# Reading the interface between a minibinder and a dienelactone hydrolase

A tryptophan, with its broad double ring, marks the binding site on this dienelactone hydrolase from Propionibacteriaceae. The site also offers tyrosines, polar loops and several arginines to a 70-residue minibinder made of two helices and a short tail.

Target sequence: MSTGRALLLHSAYGLTAGMRELAAGLEDRGLEVTLPDFYAGRTFHEASEGTAYRDEIGYRELFARLPEFDVDGALVLGCSLGASFAQQIAGRSPGVRLVAQIGNVNPSTSGRAWSGVDVQVHQLAGDPWVVDADVVAYGERVEASGASFERYVAPGEGHLFTEVDQPEYDAELTRLTLDRIVAGLS

Starting binder: MTEKEKKEAEKELIRAILDAMLDIVEDAAKEVKESSLDEEEKEKIIKKLYKIEDILDFMLNDIYFSSRGH

Here is the predicted structure of the unmutated complex.
Amino acid sequence: MSTGRALLLHSAYGLTAGMRELAAGLEDRGLEVTLPDFYAGRTFHEASEGTAYRDEIGYRELFARLPEFDVDGALVLGCSLGASFAQQIAGRSPGVRLVAQIGNVNPSTSGRAWSGVDVQVHQLAGDPWVVDADVVAYGERVEASGASFERYVAPGEGHLFTEVDQPEYDAELTRLTLDRIVAGLS
Amino acid sequence: MTEKEKKEAEKELIRAILDAMLDIVEDAAKEVKESSLDEEEKEKIIKKLYKIEDILDFMLNDIYFSSRGH
Repeated sequence: MSTGRALLLHSAYGLTAGMRELAAGLEDRGLEVTLPDFYAGRTFHEASEGTAYRDEIGYRELFARLPEFDVDGALVLGCSLGASFAQQIAGRSPGVRLVAQIGNVNPSTSGRAWSGVDVQVHQLAGDPWVVDADVVAYGERVEASGASFERYVAPGEGHLFTEVDQPEYDAELTRLTLDRIVAGLS
Repeated sequence: MTEKEKKEAEKELIRAILDAMLDIVEDAAKEVKESSLDEEEKEKIIKKLYKIEDILDFMLNDIYFSSRGH
């Protein structure tokens, strides 16, 4: 029935309808999903307001709001800010099966628990926040650890194509992305 | 060079320095793990190295997200 467990981590927009749709999409594919709200009920339509809240609370304090989650064998899927949290979780806690990142990588990763963690990066070609050299360097570190690294680049402009309320939203690409993520778990 | 470009260059330099420190910590941890120290001694040293690594990770993420996403 269930093919596994997933931890979903939202962007600086907060726990949006788009994040709930992603969770539902994974649940439809048989995963048990945990989707914590680390923005304390706040959501933002404007990226600048969401990042202002992030900066007001602080990255470390926001990360500390995450519940305990047993990552052994799990998918950790993060969107932008949440992608950075996903990397940090995988670097600190052994046993993550797959890190899936939408719209961002952090080129700096702790390697102490990073052993054999597969990674998928999903982005639009015109994403202004993705630095190509950072993704290349990250992928090299993942492969050096003995794991697979897959980078999926779709045509289009913008950042979070999974966000239903943002202009770059792409329902077809979102569905394809979820299929690719689930395929990476098998 | 504009003020924006200068600020970004300084962030890139700071990021590179912190990355180098992270690499040094990881190298030290590997050396300790591969050493002839007993497991209790290894664990004590590794725990301290991981505290440093945690601080560096949070600093890097904070600097990174001020310029690289949401």

All structures and binding changes here are computational predictions, not observations. Each candidate is made from the best design so far and compared with it; substitutions always refer to the binder.

## The two helices and the tail

The predicted effect of p.Ile55Glu/p.Phe65Ser on binding is favorable. Ile55 has no steady partner, whereas Glu55 forms a salt bridge with the target's Arg60. Ser65 gives up the phenylalanine's packing against target residues including Tyr59 and Leu81, but keeps a backbone hydrogen bond to Arg54 and adds a hydrogen bond to the target's Asp55. The polar gains may outweigh the lost packing, and both substitutions are carried forward.

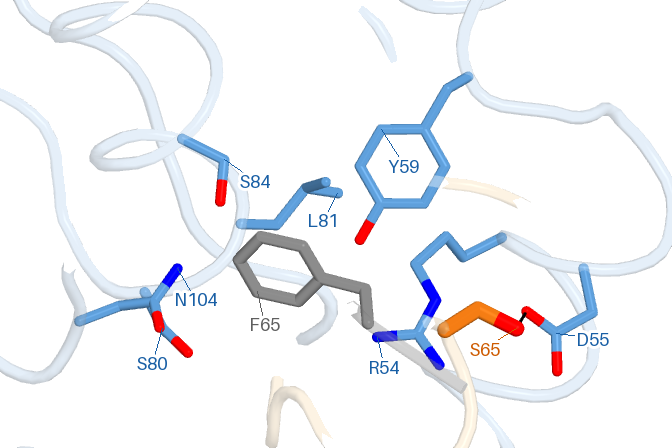
Position 65 in p.Phe65Ser, with the old side chain gray, the new one orange, and target residues including Arg54, Asp55 and Tyr59 blue. In every panel, a dashed line is a polar contact in that particular model; the text counts only contacts that most of the models share.

Carrying p.Glu26Gln/p.Glu55Asp, the binder is predicted to bind about as well as the best design so far, which stays. Gln26 loses the glutamate's packing on the target's Arg112, while the shorter Asp55 still bridges to Arg60. Charge may matter more than reach at position 55.

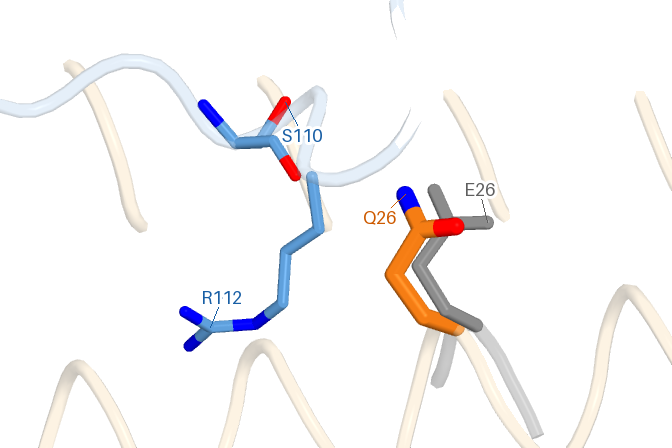
The p.Glu26Gln substitution beside the target's Ser110 and Arg112.

Between the best design so far and p.Tyr64His/p.Gly69Asn, the better predicted binder is the candidate. Tyr64 has no steady contact at this stage. His64, whose smaller ring can donate and accept hydrogen bonds, bonds to the target's Asn104 and the Val105 backbone and packs on Asn106. Asn69 loses the glycine's backbone bond to Arg54 and only grazes Trp129. The pose shifts, bringing the binder's Arg15 and Asp19 to the target's Ser108. The histidine is a plausible but untested source of the gain; both substitutions are kept.

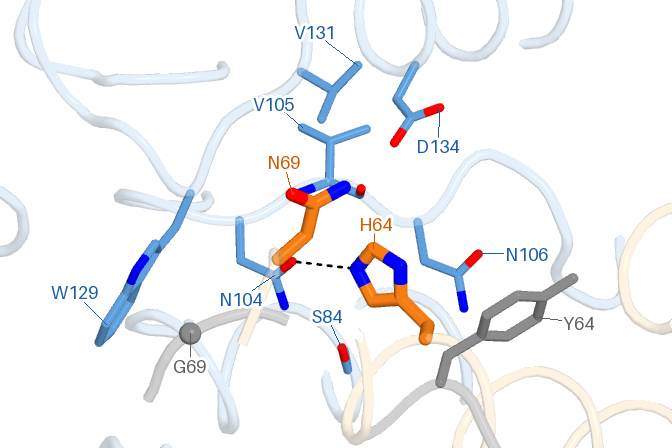
The p.Tyr64His/p.Gly69Asn substitutions near the target's Asn104, Val105, Asn106 and Trp129.

For p.Asp23Phe/p.Glu26Asp, the computed effect is strongly unfavorable. Phe23 trades a salt bridge with the target's Arg141 for packing on Gly111, and Asp26 trades a hydrogen bond to the Gly111 backbone for packing on Arg112. In the shifted pose, the binder's Arg15 and Leu22 lose their partners, so a displaced first helix may be the cost.

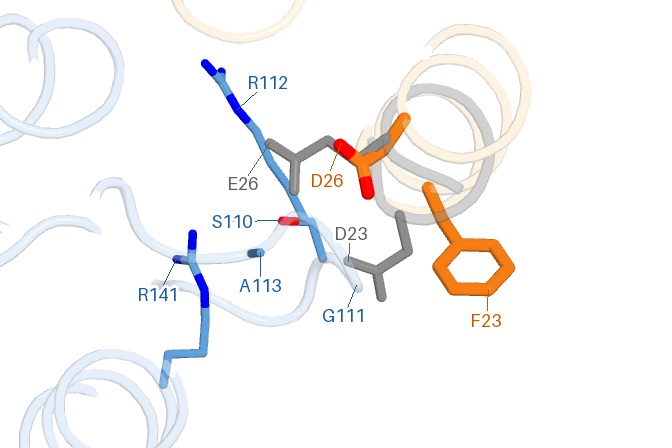
The p.Asp23Phe/p.Glu26Asp substitutions with the target's Gly111, Arg112 and Arg141.

## The face of the second helix

With p.Leu60Phe/p.Asn61Thr, the modelled interaction is far weaker than that of the best design so far. No reliable pose emerges, so only the old contacts can be read. Leu60 rests on the target's Ser108, and Asn61 hydrogen-bonds to Tyr59, Gln88 and Asn106. A short, branched threonine probably cannot reproduce that amide network, and phenylalanine may crowd the loop.

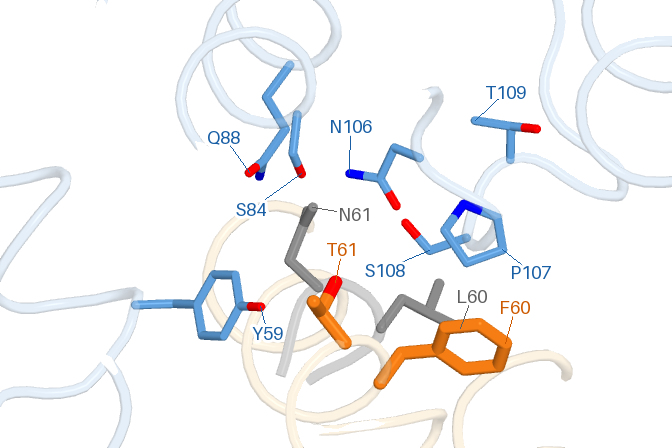
The p.Leu60Phe/p.Asn61Thr substitutions among the target's Tyr59, Gln88, Asn106 and Ser108.

Set against p.Asp54Phe/p.Asp62Glu, the best design so far is by far the better predicted binder. The candidate cannot be placed with confidence. The binder's Asp54 bridges the target's Arg92 and Arg112, which a neutral ring cannot do, while Asp62 only brushes Tyr59. The lost bridges are the likelier cause.

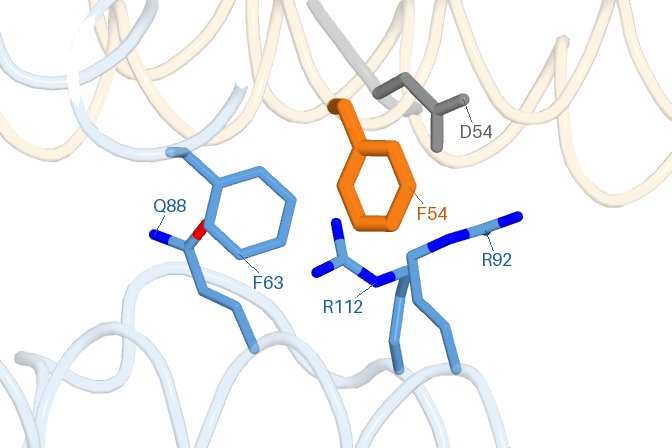
The p.Asp54Phe substitution near the target's Gln88, Arg92 and Arg112.

The predicted effect of p.Glu53Tyr/p.Asp62Met/p.Arg68Ile is very unfavorable, and the pose is uncertain. Glu53 hydrogen-bonds to the target's Ser110 and pairs with Arg112; tyrosine removes the charge needed for that pairing. Asp62 and Arg68 have only glancing contacts to lose, although their hydrophobic replacements may contribute.

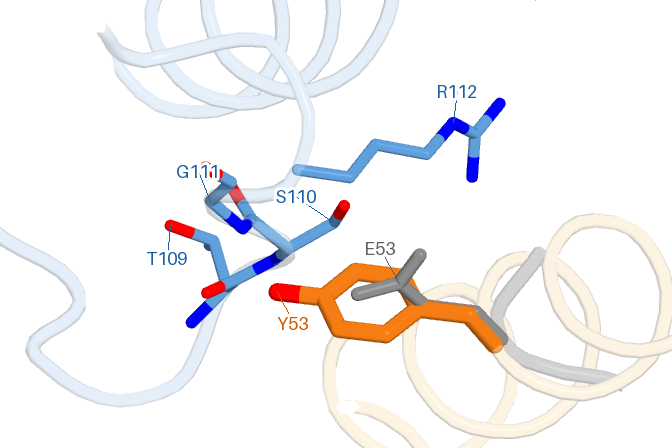
The p.Glu53Tyr variant laid onto the earlier pose, beside the target's Ser110 and Arg112.

Carrying p.Glu53Asp/p.Leu60Asn/p.Asn69Asp, the binder is expected to bind much more weakly. Asp53 keeps the bridge to the target's Arg112 but no longer reaches Ser110, and Asn60 loses the leucine's packing on Ser108. Asp69 sits loosely near the target's Arg54 and Ser80. As the pose shifts, the first helix also releases Ser108. Preserving charge alone seems insufficient along this loop.

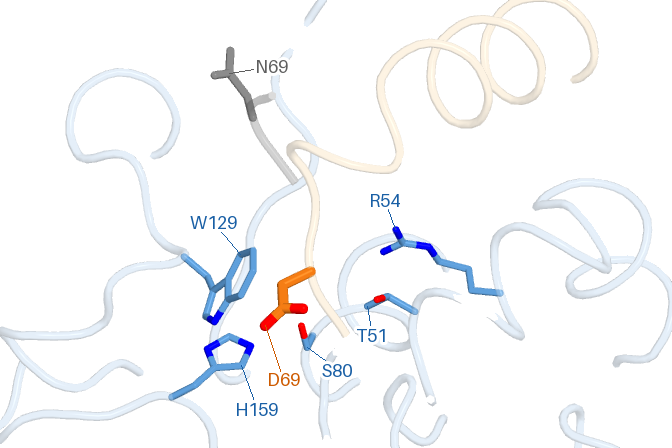
The p.Asn69Asp substitution near the target's Thr51, Arg54 and Ser80, with the old binder laid onto the new pose.

Of the best design so far and p.Asp57Leu/p.Phe58Lys/p.Asn61Gln, the prediction strongly prefers the former and finds no dependable pose for the latter. Leucine cannot replace the hydrogen bond from Asp57 to the target's Ser110 backbone. Lysine would put a positive charge where Phe58 packs against Arg60 and Arg92, and glutamine lengthens the well-connected Asn61. Any of these could be responsible.

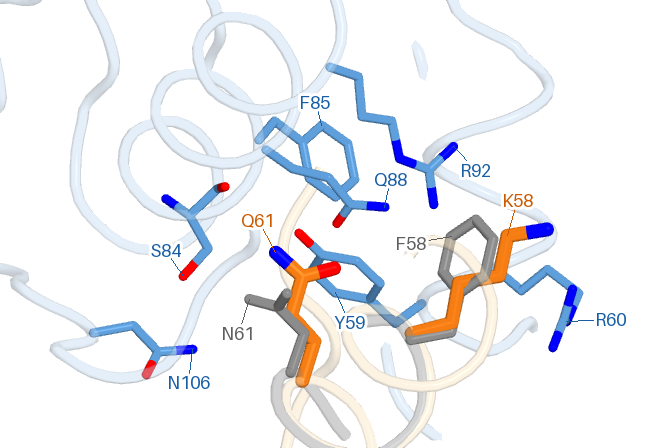
The p.Phe58Lys/p.Asn61Gln substitutions laid onto the earlier pose, among the target's Tyr59, Arg60, Gln88 and Arg92.

For p.Phe58Val/p.Asn69Gly, the modelled effect is strongly unfavorable. Phe58 packs on the target's Tyr59, Arg60, Phe63, Gln88 and Arg92, whereas valine reaches only Arg60. Gly69 regains the backbone bond to Arg54, apparently without compensating. The result suggests that this patch needs a broad side chain as well as a nonpolar one.

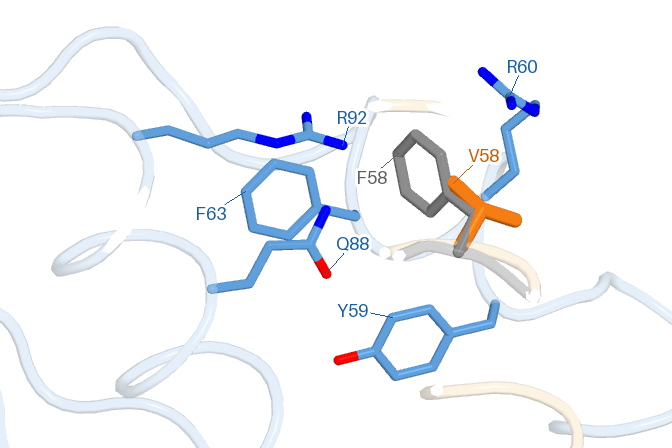
The p.Phe58Val substitution with the target's Tyr59, Arg60, Phe63, Gln88 and Arg92.

With p.Asp19Val/p.Glu53Arg, the computed interaction falls far below that of the best design so far. Val19 loses the aspartate's hydrogen bond to the target's Ser108. Arg53 gives up Ser110 and Arg112 and, in a shifted pose, lies against the target's Arg92, where like-charge repulsion is probable.

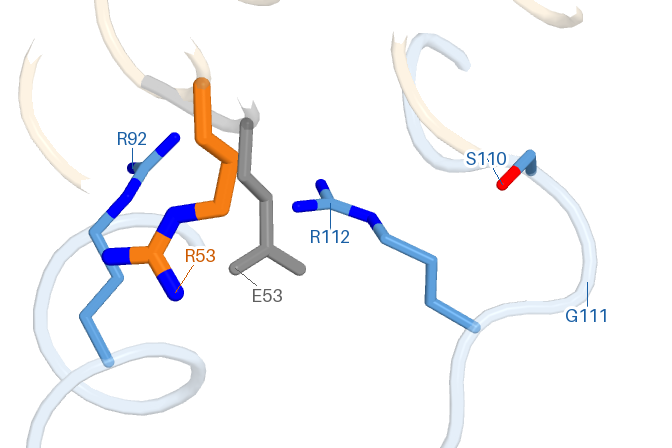
The p.Glu53Arg substitution near the target's Arg92, Ser110 and Arg112.

Compared with p.Glu55Asp/p.Asp62Tyr/p.Ser65Arg, the best design so far is much the better predicted binder. The candidate has no trustworthy pose. Since Asp55 was tolerated earlier, suspicion falls on the bulky Tyr62 and on Arg65, which brings a positive charge to where serine packs on the target's Arg54.

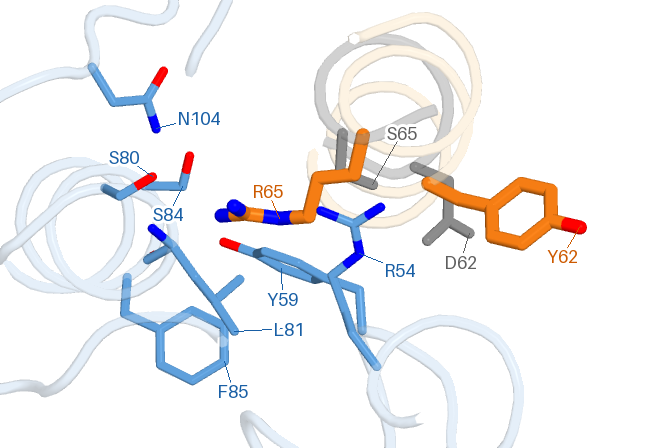
The p.Asp62Tyr/p.Ser65Arg substitutions laid onto the earlier pose, near the target's Arg54, Tyr59 and Leu81.

The predicted effect of p.Asp23Gln/p.Asn61Arg is unfavorable. Gln23 loses the bridge to the target's Arg141. Arg61 still packs on Tyr59 and bonds to Gln88, and adds Ser84, but drops the hydrogen bonds to Tyr59 and Asn106. The pose shifts and the first helix leaves Ser108, perhaps to accommodate the longer side chain.

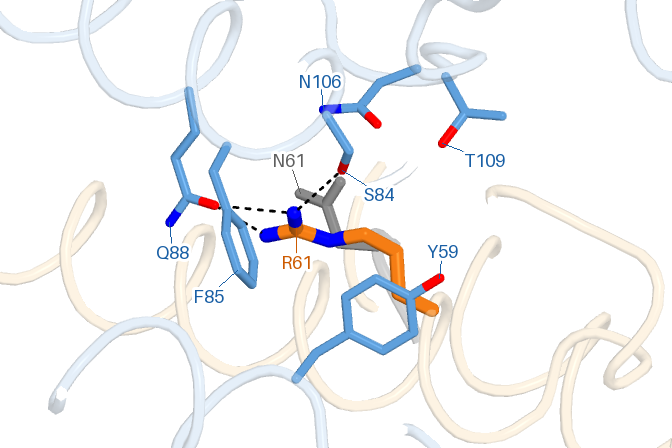
The p.Asn61Arg substitution among the target's Tyr59, Ser84, Gln88 and Asn106.

## The tail and the flanking contacts

Carrying p.Arg15Gln/p.Glu55Arg/p.Arg68Ala, the binder is predicted to interact far more weakly, and its placement is unresolved. Arg55 turns a salt bridge with the target's Arg60 into a likely repulsion. Gln15 may also miss the arginine's hydrogen bond to Ser108, while Ala68 removes a side chain that only skims Trp129.

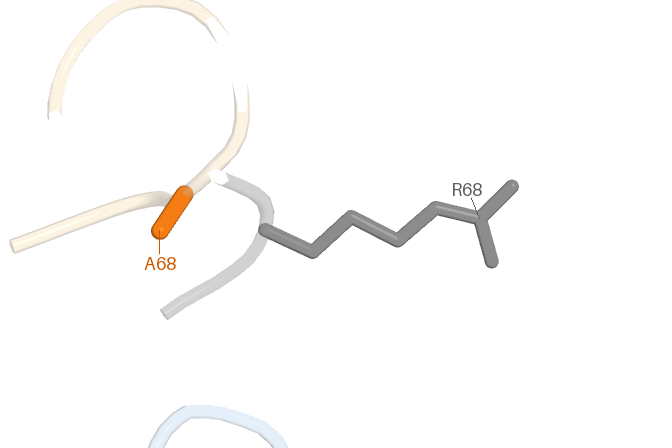
The p.Arg68Ala substitution, with no target residue close enough to be drawn.

Between the best design so far and p.Glu41Val/p.Asp62Glu/p.His70Ile, the better modelled binder is the candidate. His70 packs only on the target's Trp129. Ile70 packs on Tyr13, Ala47, Thr51, Trp129 and His159, while its backbone bonds to Ser80 and Leu81. A branched hydrocarbon appears to suit this ring-lined pocket, and the neighboring Asn69 now engages the target's Arg54 and Ser80. The longer Glu62 reaches the Tyr59 backbone; position 41 makes no steady contact either way. All three are carried forward, their separate shares unknown.

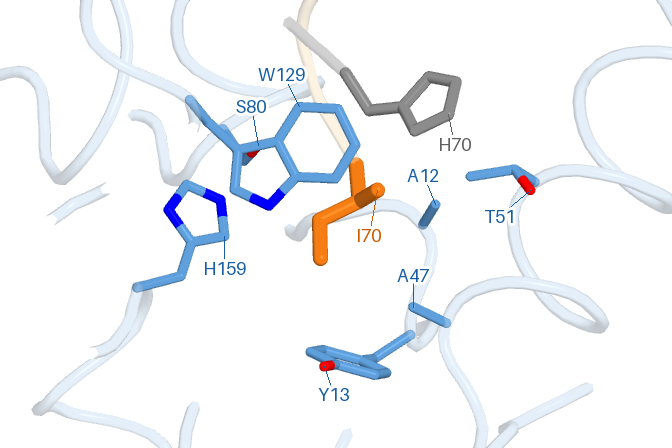
The p.His70Ile substitution among the target's Tyr13, Ala47, Trp129 and His159, with the old binder laid onto the new pose.

For p.Asp19Glu/p.Asn61Gln/p.Asn69Gly, the expected effect on binding is strongly unfavorable. Glu19 loosens the packing on the target's Ser108, and Gln61 keeps Tyr59 but loses the bonds to Gln88 and Asn106. Gly69 retains its backbone bond to Arg54 but forfeits the asparagine's other hydrogen bonds and its packing on Ser80, Leu81 and Asn104. Even conservative changes in length appear to upset closely fitted polar contacts.

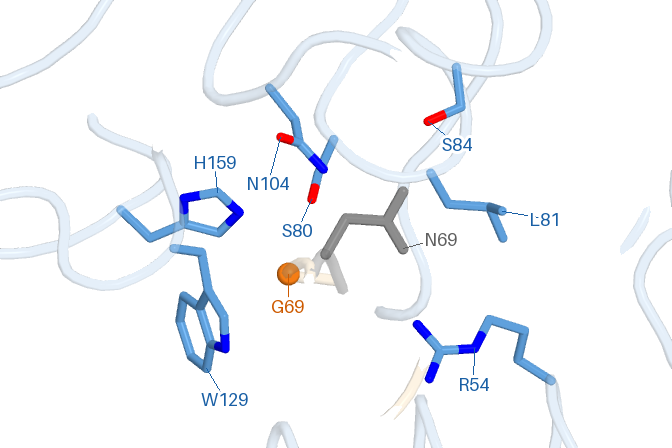
The p.Asn69Gly substitution near the target's Arg54, Ser80, Leu81, Ser84 and Asn104.

With p.Asp23Lys/p.Arg68Lys, the predicted interaction is stronger than that of the best design so far, and both substitutions are kept. Lys23 loses the bridge to the target's Arg141. Lys68 keeps a backbone bond to Asn104 but loses the bridge to Asp134. The binder's Asp57 gains packing on Gln88, yet the contacts do not explain the improvement.

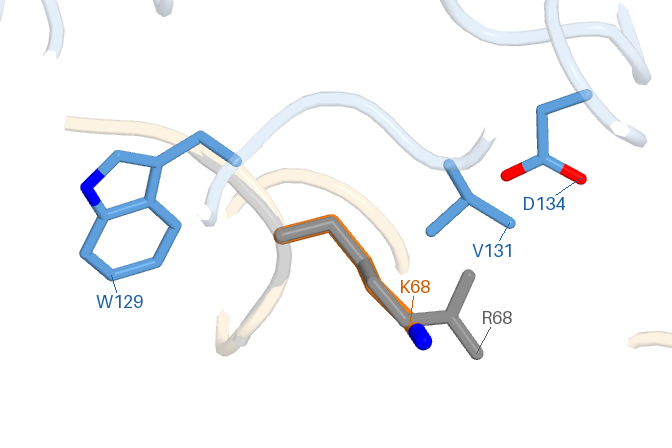
The p.Arg68Lys substitution near the target's Trp129, Val131 and Asp134.

## The whole interface

This last candidate is the best overall, with a confidently modelled interface and far better predicted binding than the starting design.

Final binder: MTEKEKKEAEKELIRAILDAMLKIVEDAAKEVKESSLDEEVKEKIIKKLYKIEDELDFMLNEIHSSSKNI

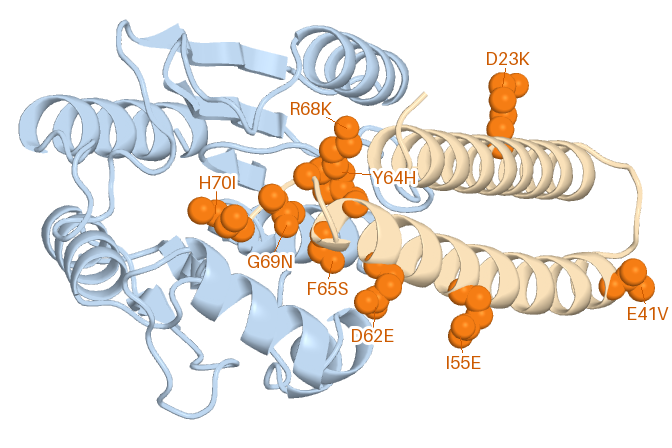
The final complex, with the target pale blue, the binder pale orange, and side chains that differ from the start shown as orange spheres.

Because substitutions came in groups, the preferences at single positions are inferences. The predictions favor an acidic second helix: Glu53 facing the target's Ser110 and Arg112, Asp54 between Arg92 and Arg112, and either acid at position 55 facing Arg60. They favor the broad ring of Phe58 against the target's Tyr59 and Phe63, with Leu60 resting on Ser108.

Polar contacts appear to need the right length. The binder's Asn61 links the target's Gln88 and Asn106, His64 meets the Asn104 loop, and Asp57 and Glu62 bond to the target's backbone. On the first helix, Arg15 and Asp19 hold the target's Ser108. Toward the tail, the predictions favor a small Ser65, an amide at 69, and a nonpolar Ile70 in the pocket beside the target's Trp129.

They disfavor candidates that put positive charge at binder positions 53, 55, 58 or 65, remove the acid at 54, shrink Phe58 or replace Asn61. The salt bridges from positions 23 and 68 appear dispensable, as the best predicted design has neither.